Student: The target is a phosphohistidine phosphatase from Arsenicicoccus, possibly a single domain of it: MTNPQRTLVLMRHAEAGHGAGGDHDRPLTSQGRSDARAAGRWLAEEVGELDLVLVSSARRTRETWREAADAGAAARDVQASDEVYDAGLDELLAAVSHLPDKARAVLVLGHAPGIPMLAHVLASADGPADVREALDHGFPTATICRFGVERDWLDVGAATIDLLQVTIPRG

The starting nanobody is: QVQLVESGGGLVQAGGSLRLSCAASGFTSEILVAYWYRQAPGKEREWVAAILFSSNLKEYADSVKGRFTISRDNAKNTVYLQMNSLKPEDTAVYYCYVYQDRSYWGQGTQVTVSA

Co-folded model of the target and the binder:
């Protein structure tokens, strides 16, 4: 599989610390910022320009994207979403199915458990076995999954898209 | 027919324990993911715990971490939520959610924790 019609990228935010405020305001750690920059270099090299980044409104996810972008990740549109912040699996599935038809390369940047569960649910059996097996070993902070999508967003659901890469960037 | 039946809710004093069960029937293939959600009166539904069936990966909301444990029994096709050290703020209707080919929701079971 060399050139998918669409690309979906799922990412869990980088390492976060404790803040003076509530959970929504937790910042990245110094290590988390370094990992997010490594993620940005990976995105630039392996994905290229994204049409849309759908990022949770939490500070740690927004900071993860900012660091990735500063390191070279590029996007035409970046939308912060309260919906992704506390999303369960069903909300994330709906968000993917309702992605704009014109968006060909999309990153969804969010939290556990939603992002890891979504990645596991979406992955078809047709992808490389070693990539699928890597997903079974955990989903630490900054993990990125790249999917090839050969269908309209509306038709994306369980086991319908090909998991092509899993990486855990570390800076 | 696919059905999810929650049980094990009830009234308990603070510091006590309850074990919720979610019995799944009518499924033709394996469950992929199960969640527990809860909703207190006048509040939005909140996620509590999740389990991925393929790897047994488990995740918890921060408000319950260390006190609640999600588990499963594949032979009985049942998901559990062990709730320890209960607090009045845990009072809610608890919902089982399962994903296989689509989302399925249980009807909910009431948990009430008195001071």

Tutor: All structures and binding effects here are computed rather than measured, and each outcome reflects how a structure prediction model scores the interface.

Student: Numbering each chain sequentially, the first step makes Y35F and Y97F in the binder. What happens?

Tutor: Y35 lies against the target's G88, L89 and M117 and hydrogen-bonds to the L89 backbone, while Y97 touches L89 and D90. The variant is inferior by the score and cannot be placed reliably. Losing that hydrogen bond may matter, but both hydroxyls go at once.

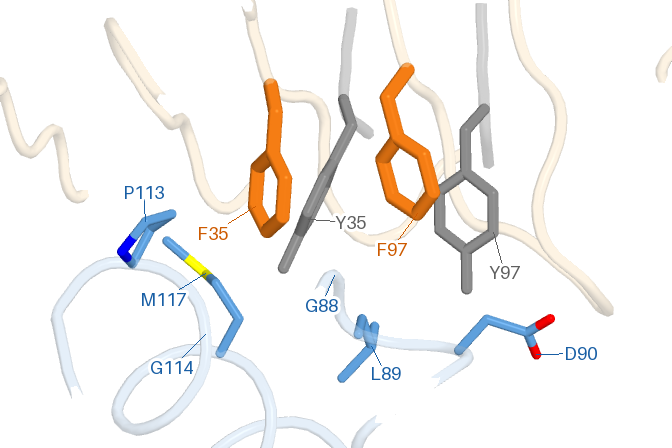
Y35F and Y97F near the target's L89, D90 and M117, with old side chains gray, new ones orange and target residues blue. Dashes in these pictures mark polar contacts in a single prediction; some don't hold up in repeat predictions, and the text doesn't count them.

Student: What about S54A with S103Y?

Tutor: S54 in CDR2 grazes the target's H120 and D136, and S103 in CDR3 grazes D90. The modelled interface deteriorates. With the pose again uncertain, the contacts offer no explanation.

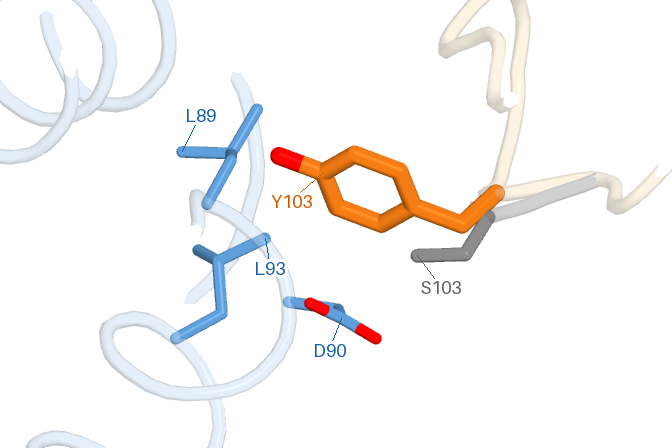
S103Y, laid onto the earlier design's pose, near the target's L89, D90 and L93.

Student: And L57Y, in CDR2?

Tutor: L57 only brushes the target's M117. The substitution is superior by the score and gives a new running best. Y57 rests against P116, M117, H120 and G138, although the binder's Y97 loses its packing with L89. The ring probably covers surface that leucine cannot reach.

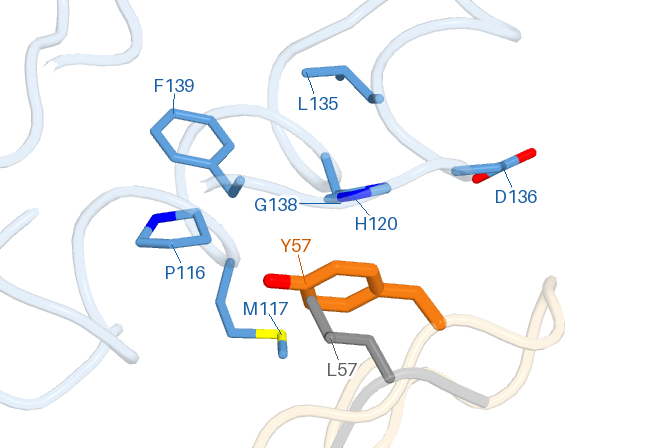
L57Y beside the target's P116, M117, H120 and G138.

Student: What does Y57D do there?

Tutor: It removes the ring from that patch, and the modelled interface deteriorates sharply. No dependable pose emerges. A short, charged side chain seems ill suited to this largely nonpolar surface.

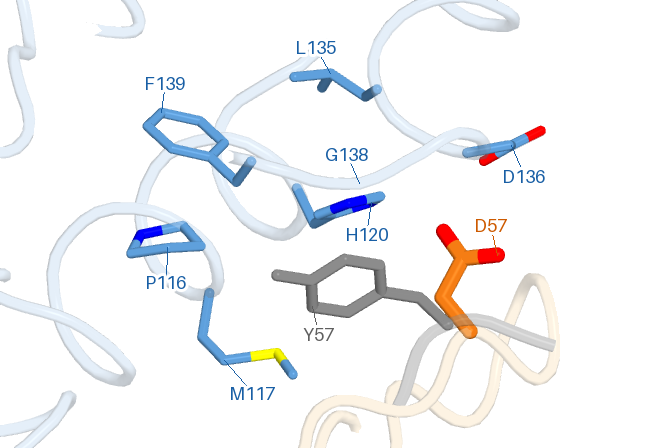
Y57D near the target's P116, M117, H120 and D136.

Student: Next are N56S and Y99W.

Tutor: N56 has no consistent contact, while Y99 in CDR3 touches the target's L89, D90 and L93. The modelled interface improves, and both carry forward. W99 keeps the leucines, reaches V121 and A158, and hydrogen-bonds to D90. S56 skims D136, which gains a hydrogen bond from the binder's S55. Tryptophan plausibly suits a greasy patch with an acidic edge, though neither substitution is tested alone.

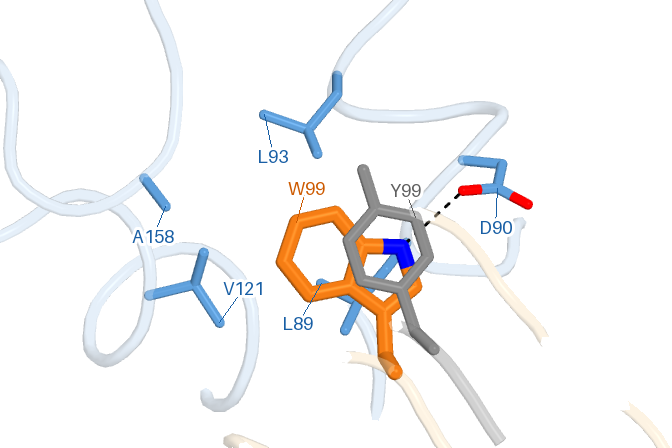
Y99W among the target's L89, D90, L93, V121 and A158.

Student: How does Y57Q fare?

Tutor: Y57 now sits against the target's P116, M117, G138 and F139. The variant is far inferior by the score. Q57 hydrogen-bonds to H120, but the ring's packing disappears, as do the binder's S55 bond to D136 and E59 contact with A112. The new bond apparently cannot compensate.

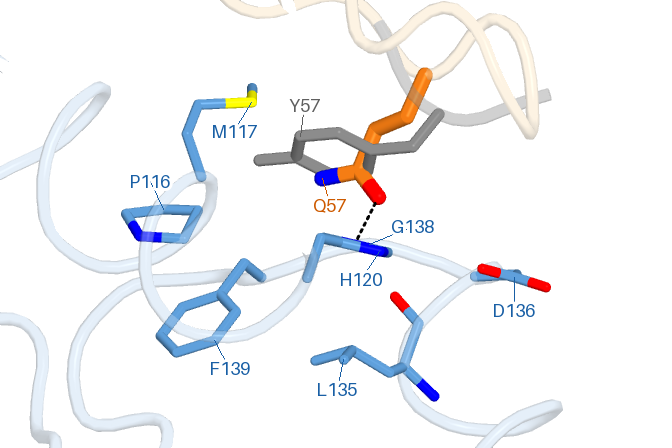
Y57Q near the target's P116, M117, H120 and F139.

Student: And L52P, also in CDR2?

Tutor: L52 leans on the target's M117 and H120. The modelled interface improves, so proline joins the running best. P52 keeps those partners, and the binder's A50 now meets M117. The compact, rigid ring may steady the loop or let it sit closer.

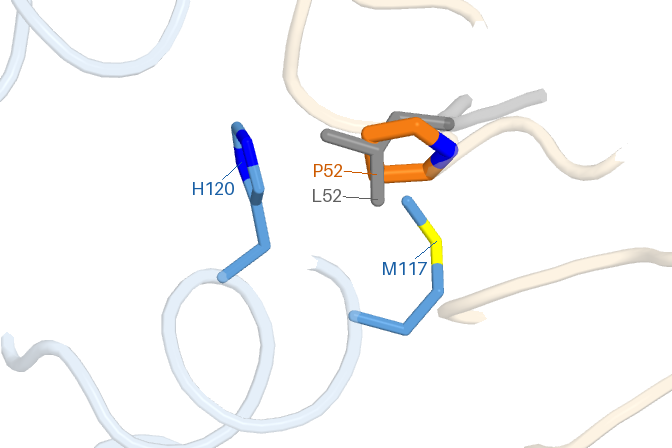
L52P against the target's M117 and H120.

Student: What comes of L32Y with S54R?

Tutor: L32 in CDR1 hardly reaches the target's A158, and S54 hardly reaches H120. The pair is superior by the score and is kept. Y32 settles against A158, while R54 brushes A123 and A159. Broader coverage at this edge may explain it, but the credit cannot be divided.

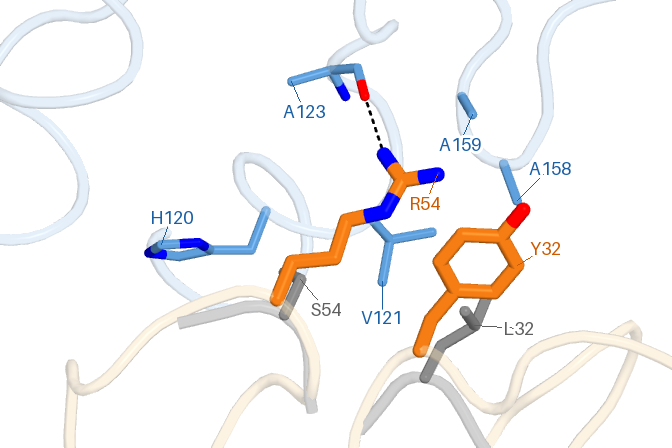
L32Y and S54R near the target's H120, A123, A158 and A159.

Student: Then Y35R and R102E?

Tutor: Y35 now packs against the target's P113 and M117, and R102 in CDR3 skims D90. The result is far inferior by the score. R35 makes only glancing contacts, and E102 still skims D90. Charge on a nonpolar patch and an acid beside an acid are both plausible causes.

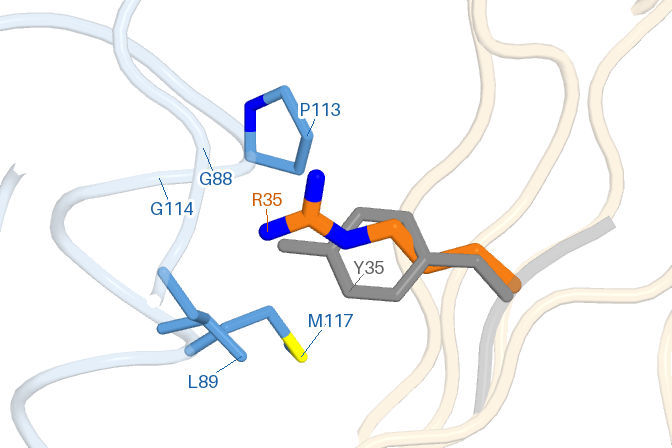
Y35R near the target's L89, P113, G114 and M117.

Student: What about Y57W with S103I?

Tutor: Y57 covers the target's P116, M117, H120, G138 and F139, and S103 hydrogen-bonds to D90. The modelled interface deteriorates greatly. W57 keeps the same partners, and I103 touches D90 and bonds to it through the backbone. The binder's Y32 gains V121, while E59 loses P113. Extra bulk or the missing hydroxyls could be responsible, but the contacts leave it unresolved.

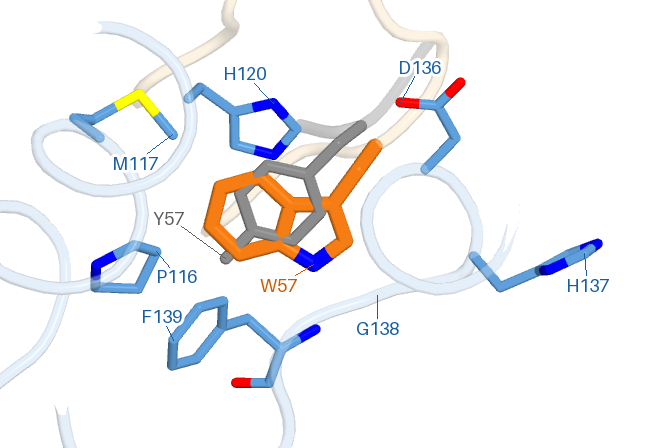
Y57W beside the target's P116, M117, H120, G138 and F139.

Student: And A50L, in CDR2?

Tutor: A50 sits against the target's M117. By the score, leucine is far inferior. L50 touches both P113 and M117, but the binder's Y57 loses M117, and E59 loses A112 and P113. The larger side chain probably crowds its neighbours off the target.

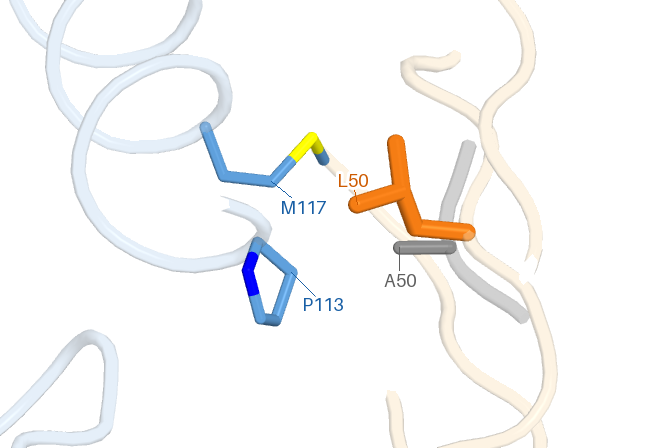
A50L next to the target's P113 and M117.

Student: What happens with S55R?

Tutor: S55 hydrogen-bonds to the target's D136. With arginine, the modelled interface deteriorates. R55 forms a salt bridge with D136 and touches H120, but also approaches the target's R132. Repulsion between the arginines may outweigh the bridge.

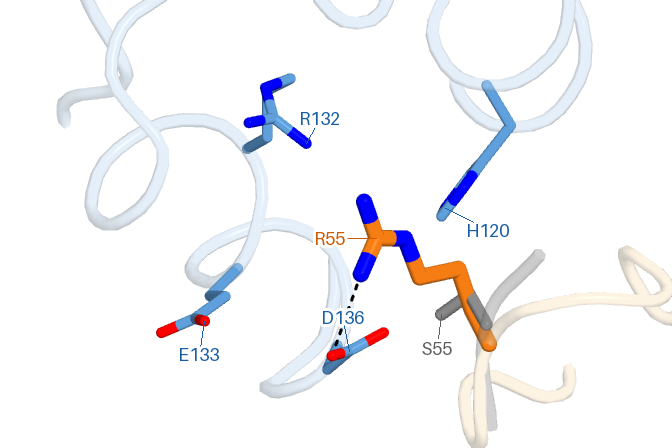
S55R near the target's H120, R132 and D136.

Student: How about E30P with Q100S?

Tutor: Neither E30 in CDR1 nor Q100 in CDR3 touches the target consistently. The variant is about level by the score, so the running best stands. The replacements make no lasting contact either, which probably explains the tolerance.

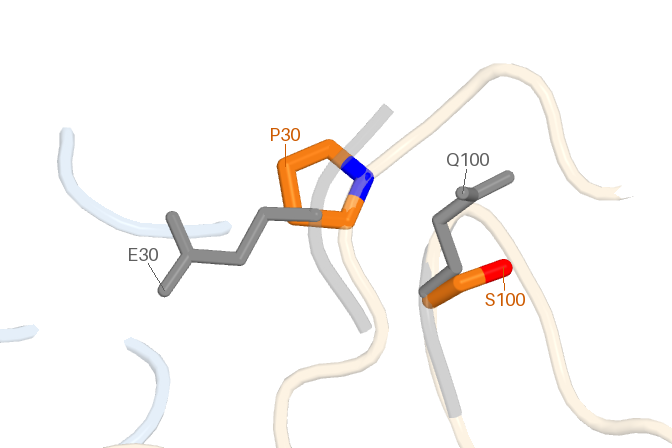
E30P and Q100S, with no target residue close enough to be drawn.

Student: And S29F with Y57F?

Tutor: S29 in CDR1 has no stable contact, and Y57 occupies its patch around the target's M117. The modelled interface deteriorates markedly. F29 finds no partner, F57 keeps the patch and adds D136, and the binder's E59 loses P113. The tyrosine hydroxyl may matter, but no hydrogen bond from it appears, and S29F could also be responsible.

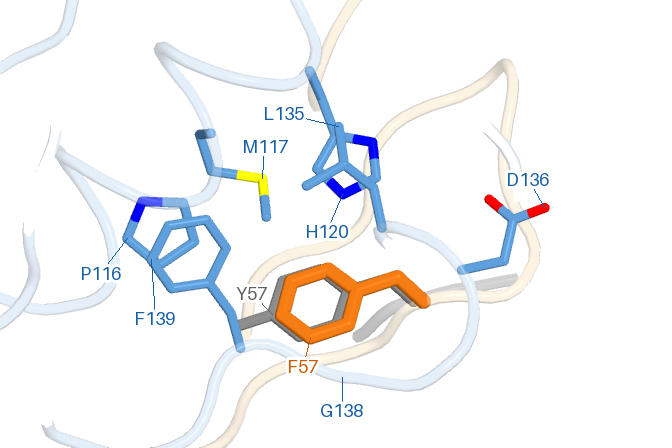
Y57F beside the target's P116, M117, H120, D136 and F139.

Student: What does Y32M do?

Tutor: Y32 rests on the target's A158. The modelled interface is essentially unchanged, and tyrosine stays. M32 touches V121 instead, so one nonpolar contact seems to stand in for another.

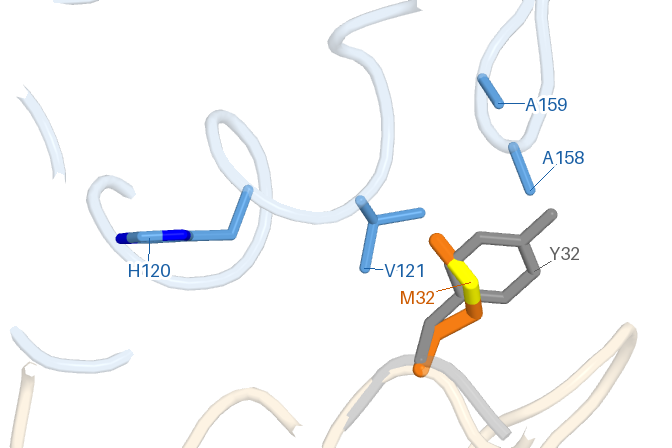
Y32M near the target's V121 and A158.

Student: And Y57P with Y97I?

Tutor: Y57 spans its usual patch, while Y97 just grazes the target's L89 and D90. The pair is inferior by the score. P57 touches H120, D136 and G138 but gives up P116, M117 and F139, and I97 has no lasting contact. The binder's Y35 regains L89, while E59 loses A112 and P113. Reduced coverage at 57 is a likely cause, though it is not isolated.

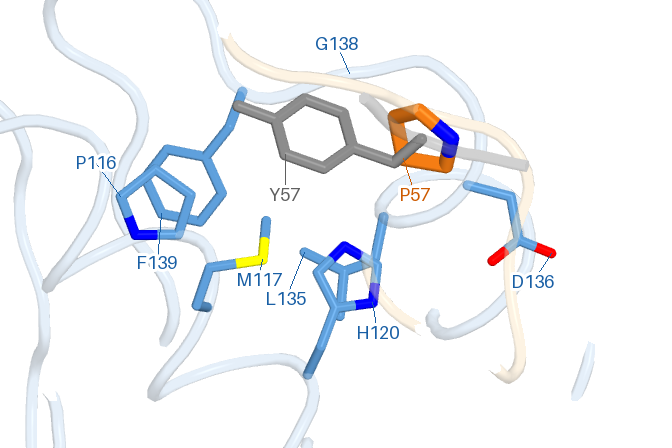
Y57P near the target's P116, M117, H120, D136 and G138.

Student: Which design is best overall?

Tutor: The one carrying L32Y, L52P, S54R, N56S, L57Y and Y99W. It is far superior to the start by the score, and its interface is predicted with confidence: QVQLVESGGGLVQAGGSLRLSCAASGFTSEIYVAYWYRQAPGKEREWVAAIPFRSSYKEYADSVKGRFTISRDNAKNTVYLQMNSLKPEDTAVYYCYVWQDRSYWGQGTQVTVSA

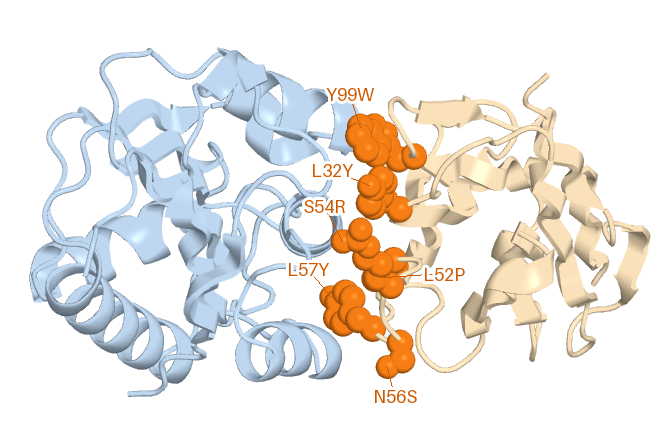
The whole final complex, with the target pale blue, the binder pale orange and side chains that differ from the start as orange spheres.

Student: So what does this target want from a binder?

Tutor: The predictions favor nonpolar coverage around the target's P113 and M117, supplied by the binder's V33, Y35, W47, a small A50 and a compact P52. They favor tyrosine at 57, whose substitution improves the model on its own, while every variant replacing it is inferior. W99 covers the target's L89, L93, V121 and A158, and position 32 accepts tyrosine or methionine.

Polar contacts complete the modelled interface: the binder's S55 bonds to D136, W99 and S103 bond to D90, and E59 forms a salt bridge with R12. The predictions argue against bulk at 50, aspartate or glutamine at 57, and arginine at 55, near the target's R132. Less certainly, since those substitutions come in pairs, they also discourage replacing Y35 or S103.